# Design review: a minibinder against bacterial beta-lactamase

An arginine with both charged and nonpolar partners marks this helical site on a bacterial beta-lactamase. In the starting design, a 90-residue minibinder, it meets acidic side chains and an aromatic ring presented by the binder's strands.

Target sequence, possibly a single domain of the protein: MPLTEEDGYRLYNERKFKEAFDILFDKAAYENNAEAQYYIGKMYRDGDGVEQSEENAIKWWTKARRNGQRDAAFQMSELITSTKNMF

Starting binder sequence: MKIFKKGKKTVVADGDFLLIQLAGVREGQQEEALRDVLELVKPDIKMVDLVVRKKQRKFAERLQREVEGKGFSSEIVENKLNFPLSHKRQ

Folding the sequences together gives this model.
Amino acid sequence: MPLTEEDGYRLYNERKFKEAFDILFDKAAYENNAEAQYYIGKMYRDGDGVEQSEENAIKWWTKARRNGQRDAAFQMSELITSTKNMF
Amino acid sequence: MKIFKKGKKTVVADGDFLLIQLAGVREGQQEEALRDVLELVKPDIKMVDLVVRKKQRKFAERLQREVEGKGFSSEIVENKLNFPLSHKRQ
């Protein structure tokens, strides 16, 4: 059976981050999936399965927000408020 | 995508999208913040997120009225306390 975004969320919750990132990145980048883009943003923020990058977290959360994922706006605002001198 | 500060505001600008973090704006700074926000909302902007604290709701509603009065769409996003951050110990 093909892997789904739900498989990616499950793997993320199981802390199998490398596997989760591979699945979710495909959904986020090639299917423009807003929820997957949201998770990719969180994974970049925390360095889960990918090298930590606040800039990439915000880039992916902006995509998620434009695609209707409203929680991404809160996450961006929390990150930009807490990050001294990055911006 | 650009991320920058203007006074007590932090702005994420990406194409036709703006997110404006206003939580740091004090009551004495609200008129300046209003002018700054209206300057940032150019004709090509289609989506504006106004991020505020709960106690700033009336200020946010005033901003939203002004932004929408110029013909743009906006949403108010309330900034919430995040207690789960202290529970990440393992």

All structures here are computer models, and the effects on binding are predictions drawn from them, not measurements.

That arginine is target Arg65, which forms salt bridges with binder Asp49 and Glu75 and lies against binder Phe17. Its neighbor Arg66 pairs with binder Asp16. All mutations below are in the binder, and each mutant is built on and compared with the best design so far.

## The helix around target Ser77 and its flanks

L19K is predicted to be severely damaging. Binder Leu19, on strand 3, rests against target Ala73 and Met76, and with lysine there the binder has no reliable placement. The likely cause is the cost of burying a charge against nonpolar side chains.

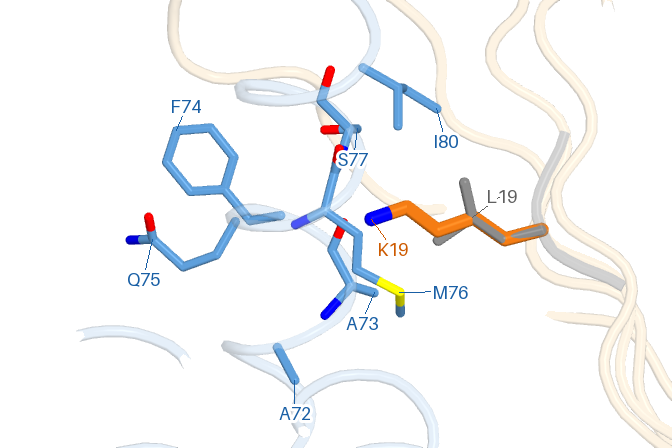
L19K is shown near target Ala73, Met76 and Ile80, with the old side chain gray, the new one orange and target residues blue. The close-ups each come from a single predicted structure, whose polar contacts are dashed; some don't hold up in repeat predictions, and the text doesn't count them.

Together, D16N and Q21H are predicted to strengthen binding. In a binder loop, Asn16 replaces the salt bridge to target Arg66 with a hydrogen bond. On strand 3, Gln21 only grazes target Ser77, Ile80 and Thr81, whereas His21 packs against them and hydrogen-bonds to Thr81 and the Ser77 backbone. Binder Asn79 gains hydrogen bonds to the same partners, and binder Val12 moves from target Ile80 to Ile58. A ring that both packs and bonds plausibly suits this partly polar patch, though neither mutation is tested alone. Both are carried forward.

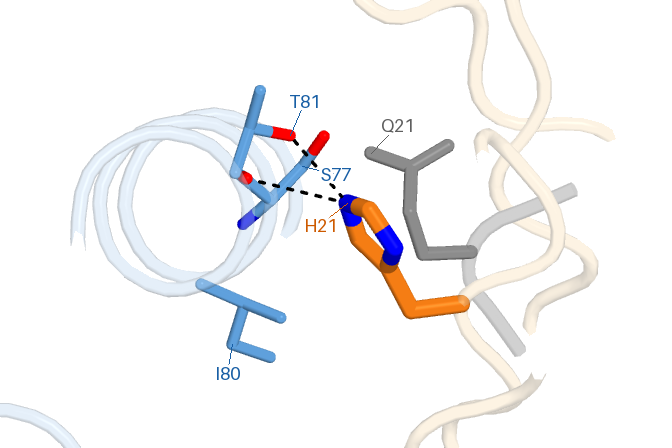
Q21H is shown beside target Ser77, Ile80 and Thr81.

E78W, on strand 5, is computed to be unfavorable. Binder Glu78 only brushes target Phe74, and the much larger tryptophan also finds little to rest on. Some contacts appear elsewhere, while the backbone of binder Asp14 loses its hydrogen bond to target Arg66, which may outweigh them.

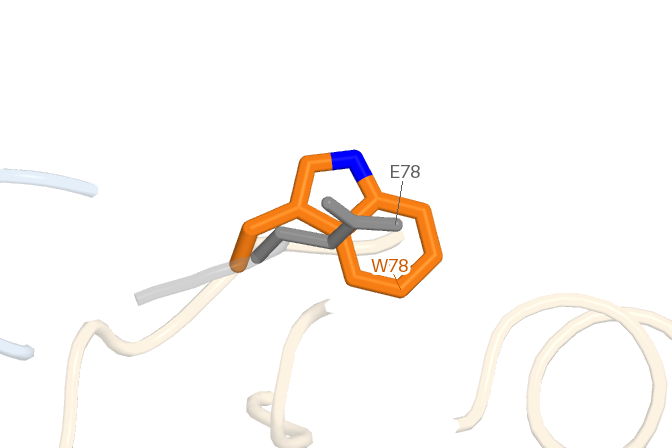
E78W is shown on the binder, with no target residue close enough to draw.

The R89Y mutant is predicted to weaken binding greatly. Binder Arg89, on strand 6, has no consistent target contact, yet the tyrosine version yields no trustworthy complex. The contacts do not explain this result.

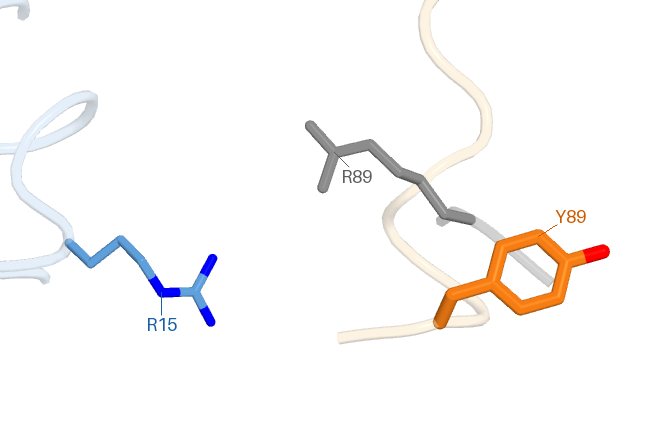
R89Y is shown with target Arg15.

## The target's arginines and the polar rim

Combining G15E with N79H is predicted to be harmful. Binder Gly15 hardly reaches target Arg66; Glu15 forms a salt bridge with it, but the hydrogen bonds from binder Asn16 and the Asp14 backbone disappear. In another loop, His79 keeps the bonds that Asn79 makes to target Ser77 and Thr81, except the one to the Ser77 backbone, and adds packing against target Glu78 and Thr81. The new contacts may not repay the lost bonds, though the two mutations cannot be judged separately.

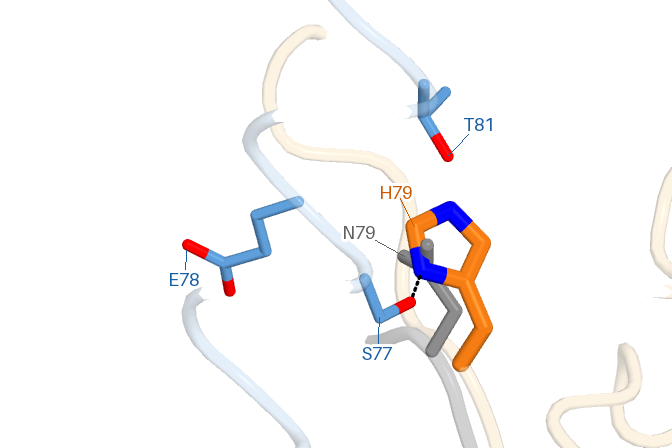
N79H is shown with target Ser77, Glu78 and Thr81.

For D49E with L85F, the computed effect is strongly unfavorable. Beforehand, binder Asp49 on strand 4 pairs with target Arg65, and binder Leu85 on strand 6 lies against target Phe74. The mutant cannot be placed with confidence. Both mutations keep the side chain's character while enlarging it, so crowding at either position is possible.

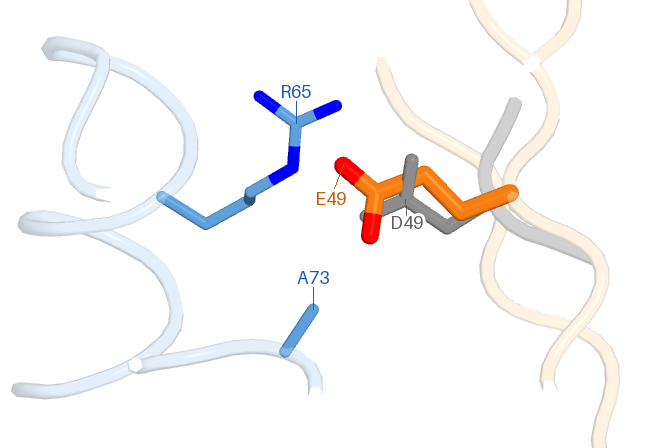
D49E is shown near target Arg65 and Ala73.

M47Q plus E75D is predicted to be very damaging. Binder Met47, on strand 4, skims target Arg65, while binder Glu75, on strand 5, forms salt bridges with target Arg65 and Arg70. No dependable arrangement emerges for the mutant. Aspartate may be too short to reach the arginines, but the more polar residue at 47 could also be responsible.

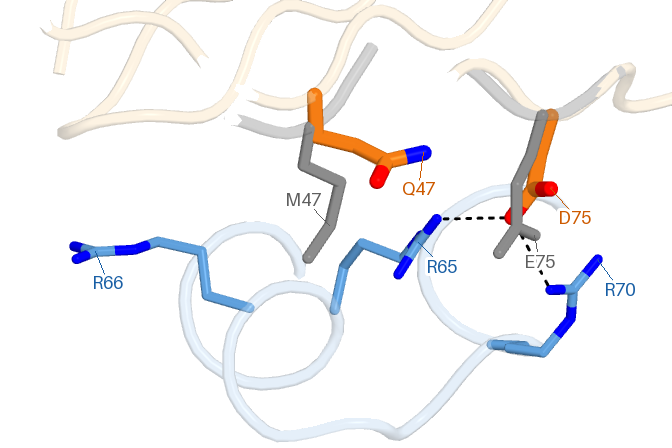
E75D and M47Q are shown with target Arg65, Arg66 and Arg70.

H21N is predicted to weaken binding. Asparagine retains the hydrogen bond to target Thr81 but gives up the histidine's packing and its bond to the target Ser77 backbone. Binder Asn79 also loses a bond to Ser77. This single mutation supports a role for His21 itself, probably because its ring covers surface that a small amide cannot.

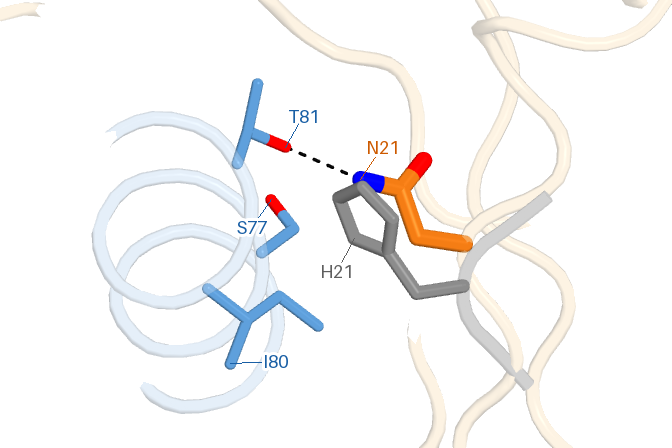
H21N is shown beside target Ser77, Ile80 and Thr81.

On strand 6, K88T is computed to be highly unfavorable. Binder Lys88 makes no lasting contact with the target, and the threonine mutant's position is uncertain. No lost contact accounts for the outcome.

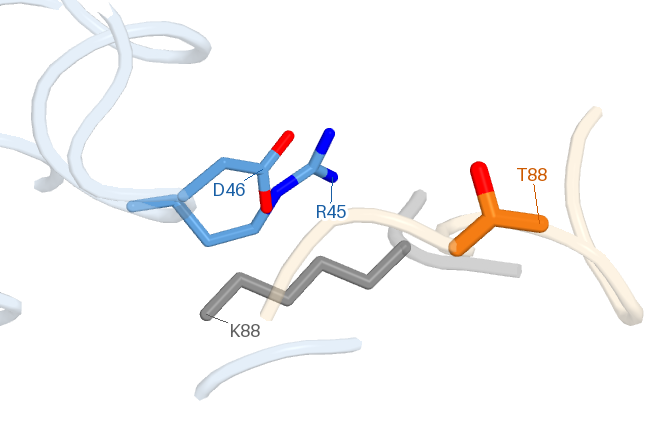
K88T is shown with target Arg45 and Asp46.

The mutant carrying D14N and N79L is predicted to be very harmful. Binder Asp14, on strand 2, rests on target Thr62 and holds target Arg66 by a salt bridge and a backbone hydrogen bond. Binder Asn79 bonds to target Ser77 and Thr81. With the charge removed from one and the polar group from the other, modelling gives no convincing complex; either loss, or both, could be the cause.

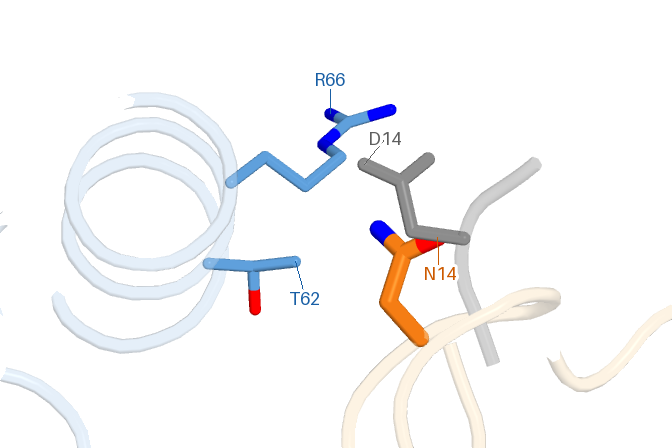
D14N is shown next to target Thr62 and Arg66.

## Target Phe74 and the edges of the interface

P84F is predicted to strengthen binding greatly. Binder Pro84, on strand 6, has no stable target contact, whereas phenylalanine settles against target Ala73, Phe74 and Ser77. The binder shifts, and its Ser86 gains a hydrogen bond to target Arg65. Binder His21 now bonds to the target Ser77 side chain instead of that residue's backbone and Thr81, and binder Val51 leaves Ser77. The ring probably buries nonpolar surface that proline leaves open, and removing proline may also suit the strand. Phe84 joins the best design so far.

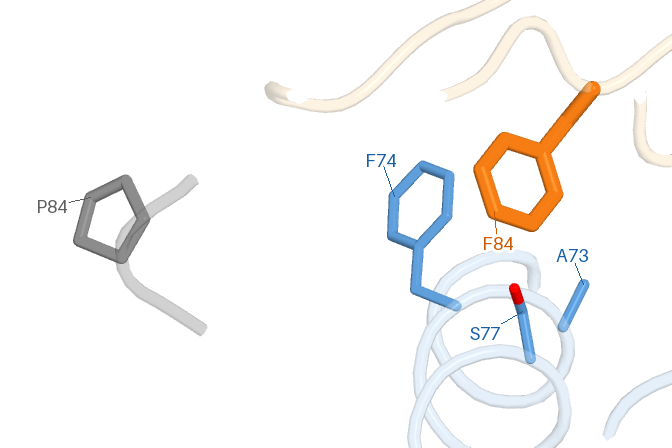
P84F is shown with target Ala73, Phe74 and Ser77.

G15N is computed to be unfavorable. Like glycine, Asn15 scarcely meets target Arg66, and binder Asp14 and Asn16 lose their hydrogen bonds to that arginine, although binder Ser86 gains one to target Arg70. The same bonds vanish in the mutant containing G15E, suggesting that glycine permits the loop shape they require.

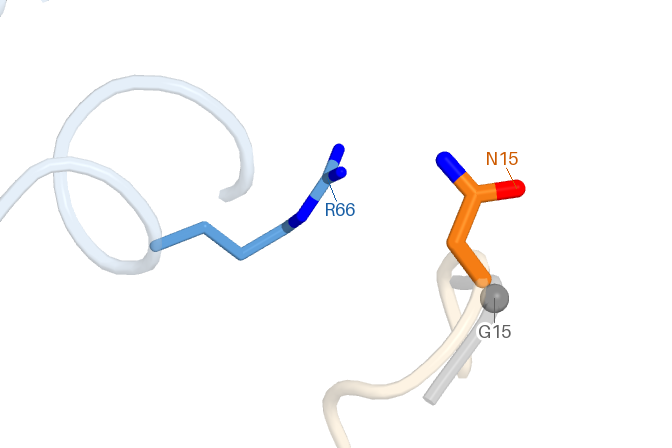
G15N is shown beside target Arg66.

K5S is predicted to be tolerated, with essentially no change. On strand 1, binder Lys5 has no regular partner and serine only grazes target Phe87, so little seems at stake. The mutation is not carried forward.

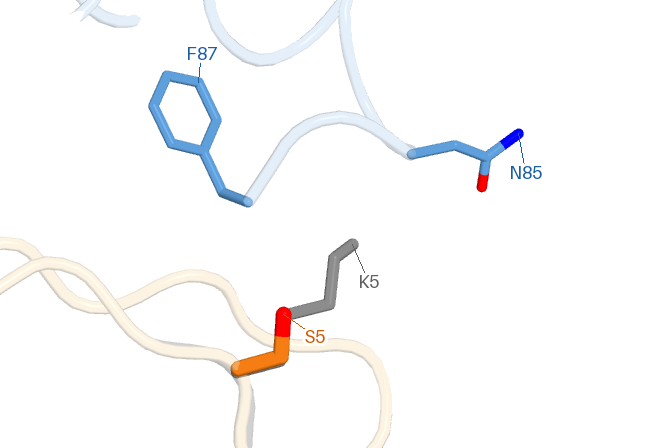
K5S is shown near target Asn85 and Phe87.

With F84M, binding is predicted to weaken. Methionine still lies against target Ala73 and Phe74 but trades Ser77 for Arg70. Among other adjustments, binder His21 moves its packing from target Ile80 to Thr81. A flat, rigid ring appears to fit this patch better than a flexible chain, so Phe84 stays.

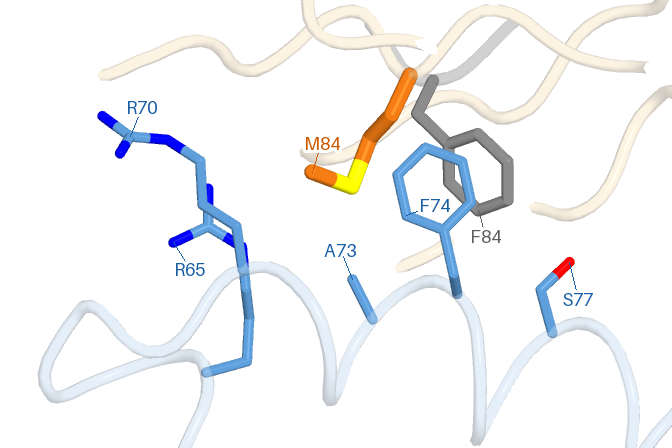
F84M is shown with target Arg65, Arg70, Ala73, Phe74 and Ser77.

## The surface around target Met76 and Ile58

L19F is predicted to be advantageous. Phenylalanine keeps the leucine's contacts with target Ala73 and Met76 and extends to Ile80, while binder Val12 gains packing against Met76. Taken with L19K, this suggests a nonpolar position with room for more than leucine. Phe19 is carried forward.

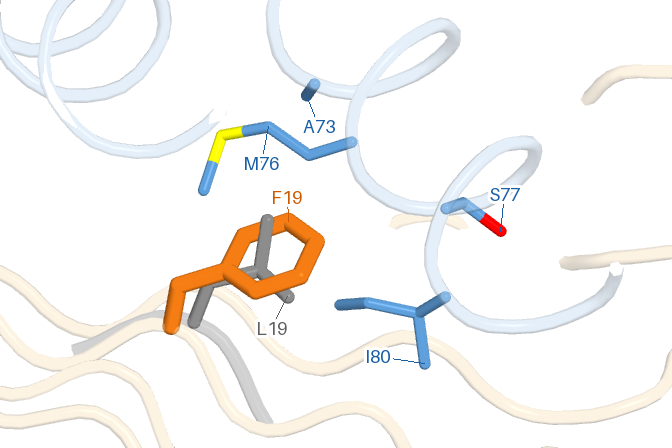
L19F is shown among target Ala73, Met76, Ser77 and Ile80.

The I3G mutation is predicted to be harmless, though no improvement. Binder Ile3, on strand 1, lies against target Ile58 and Phe87, while glycine retains only a faint touch on Phe87. Binder Val12 picks up Phe87, which may compensate. The best design so far keeps Ile3.

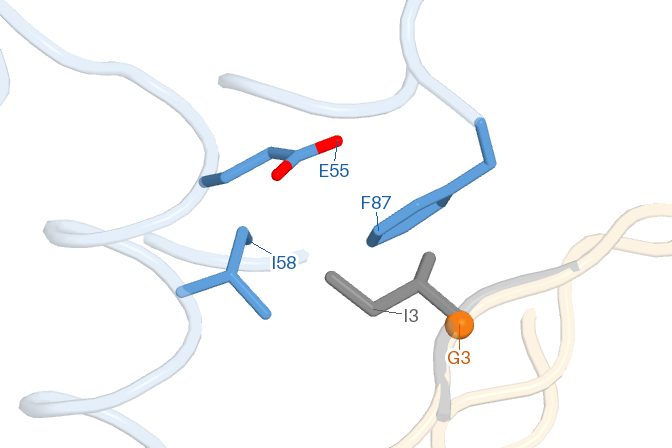
I3G is shown with target Glu55, Ile58 and Phe87.

F17L, on strand 3, is computed to be unfavorable. Binder Phe17 spans target Thr62, Arg65 and Arg66, but leucine reaches only Arg66, and binder Val12 loses target Met76. An aromatic face can lie along arginine side chains, and leucine is probably too small to cover the same area.

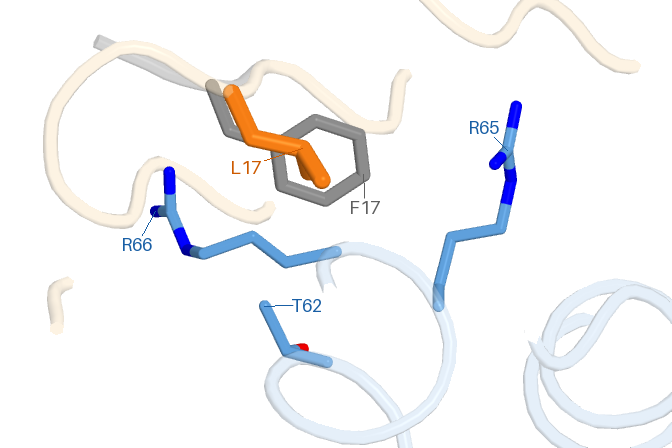
F17L is shown beside target Thr62, Arg65 and Arg66.

## The whole interface

The best design overall carries D16N, L19F, Q21H and P84F. It is computed to be far more favorable than the starting design, and its interface is modelled with confidence.

Final binder sequence: MKIFKKGKKTVVADGNFLFIHLAGVREGQQEEALRDVLELVKPDIKMVDLVVRKKQRKFAERLQREVEGKGFSSEIVENKLNFFLSHKRQ

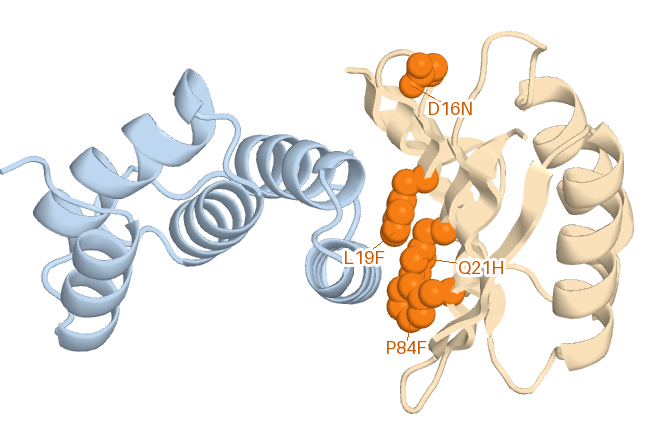
The final complex is shown with the target pale blue, the binder pale orange and the side chains that differ from the start as orange spheres.

The predictions favor a binder that lays rings across the target's helices. Binder Phe84 covers target Ala73, Phe74 and Ser77; binder Phe19 covers target Ala73, Met76 and Ile80; and binder Phe17 covers target Thr62, Arg65 and Arg66. At binder position 21 they favor histidine, which both packs and hydrogen-bonds at target Ser77.

Around the target's arginines, the favored design keeps binder Asp14, Asp49 and Glu75 facing Arg66, Arg65 and Arg70 respectively, with Gly15 and Asn16 in the loop beside Arg66. It also keeps binder Asn79. Evidence for the acids and both asparagines comes only from paired mutations, so their individual importance is uncertain. Binder positions 3 and 5 appear to accept smaller residues.

The predictions argue against lysine at binder position 19, a side chain at 15, tryptophan at 78, and smaller or more flexible replacements for the rings. They also favor keeping binder Lys88 and Arg89, even though neither holds a steady contact with the target.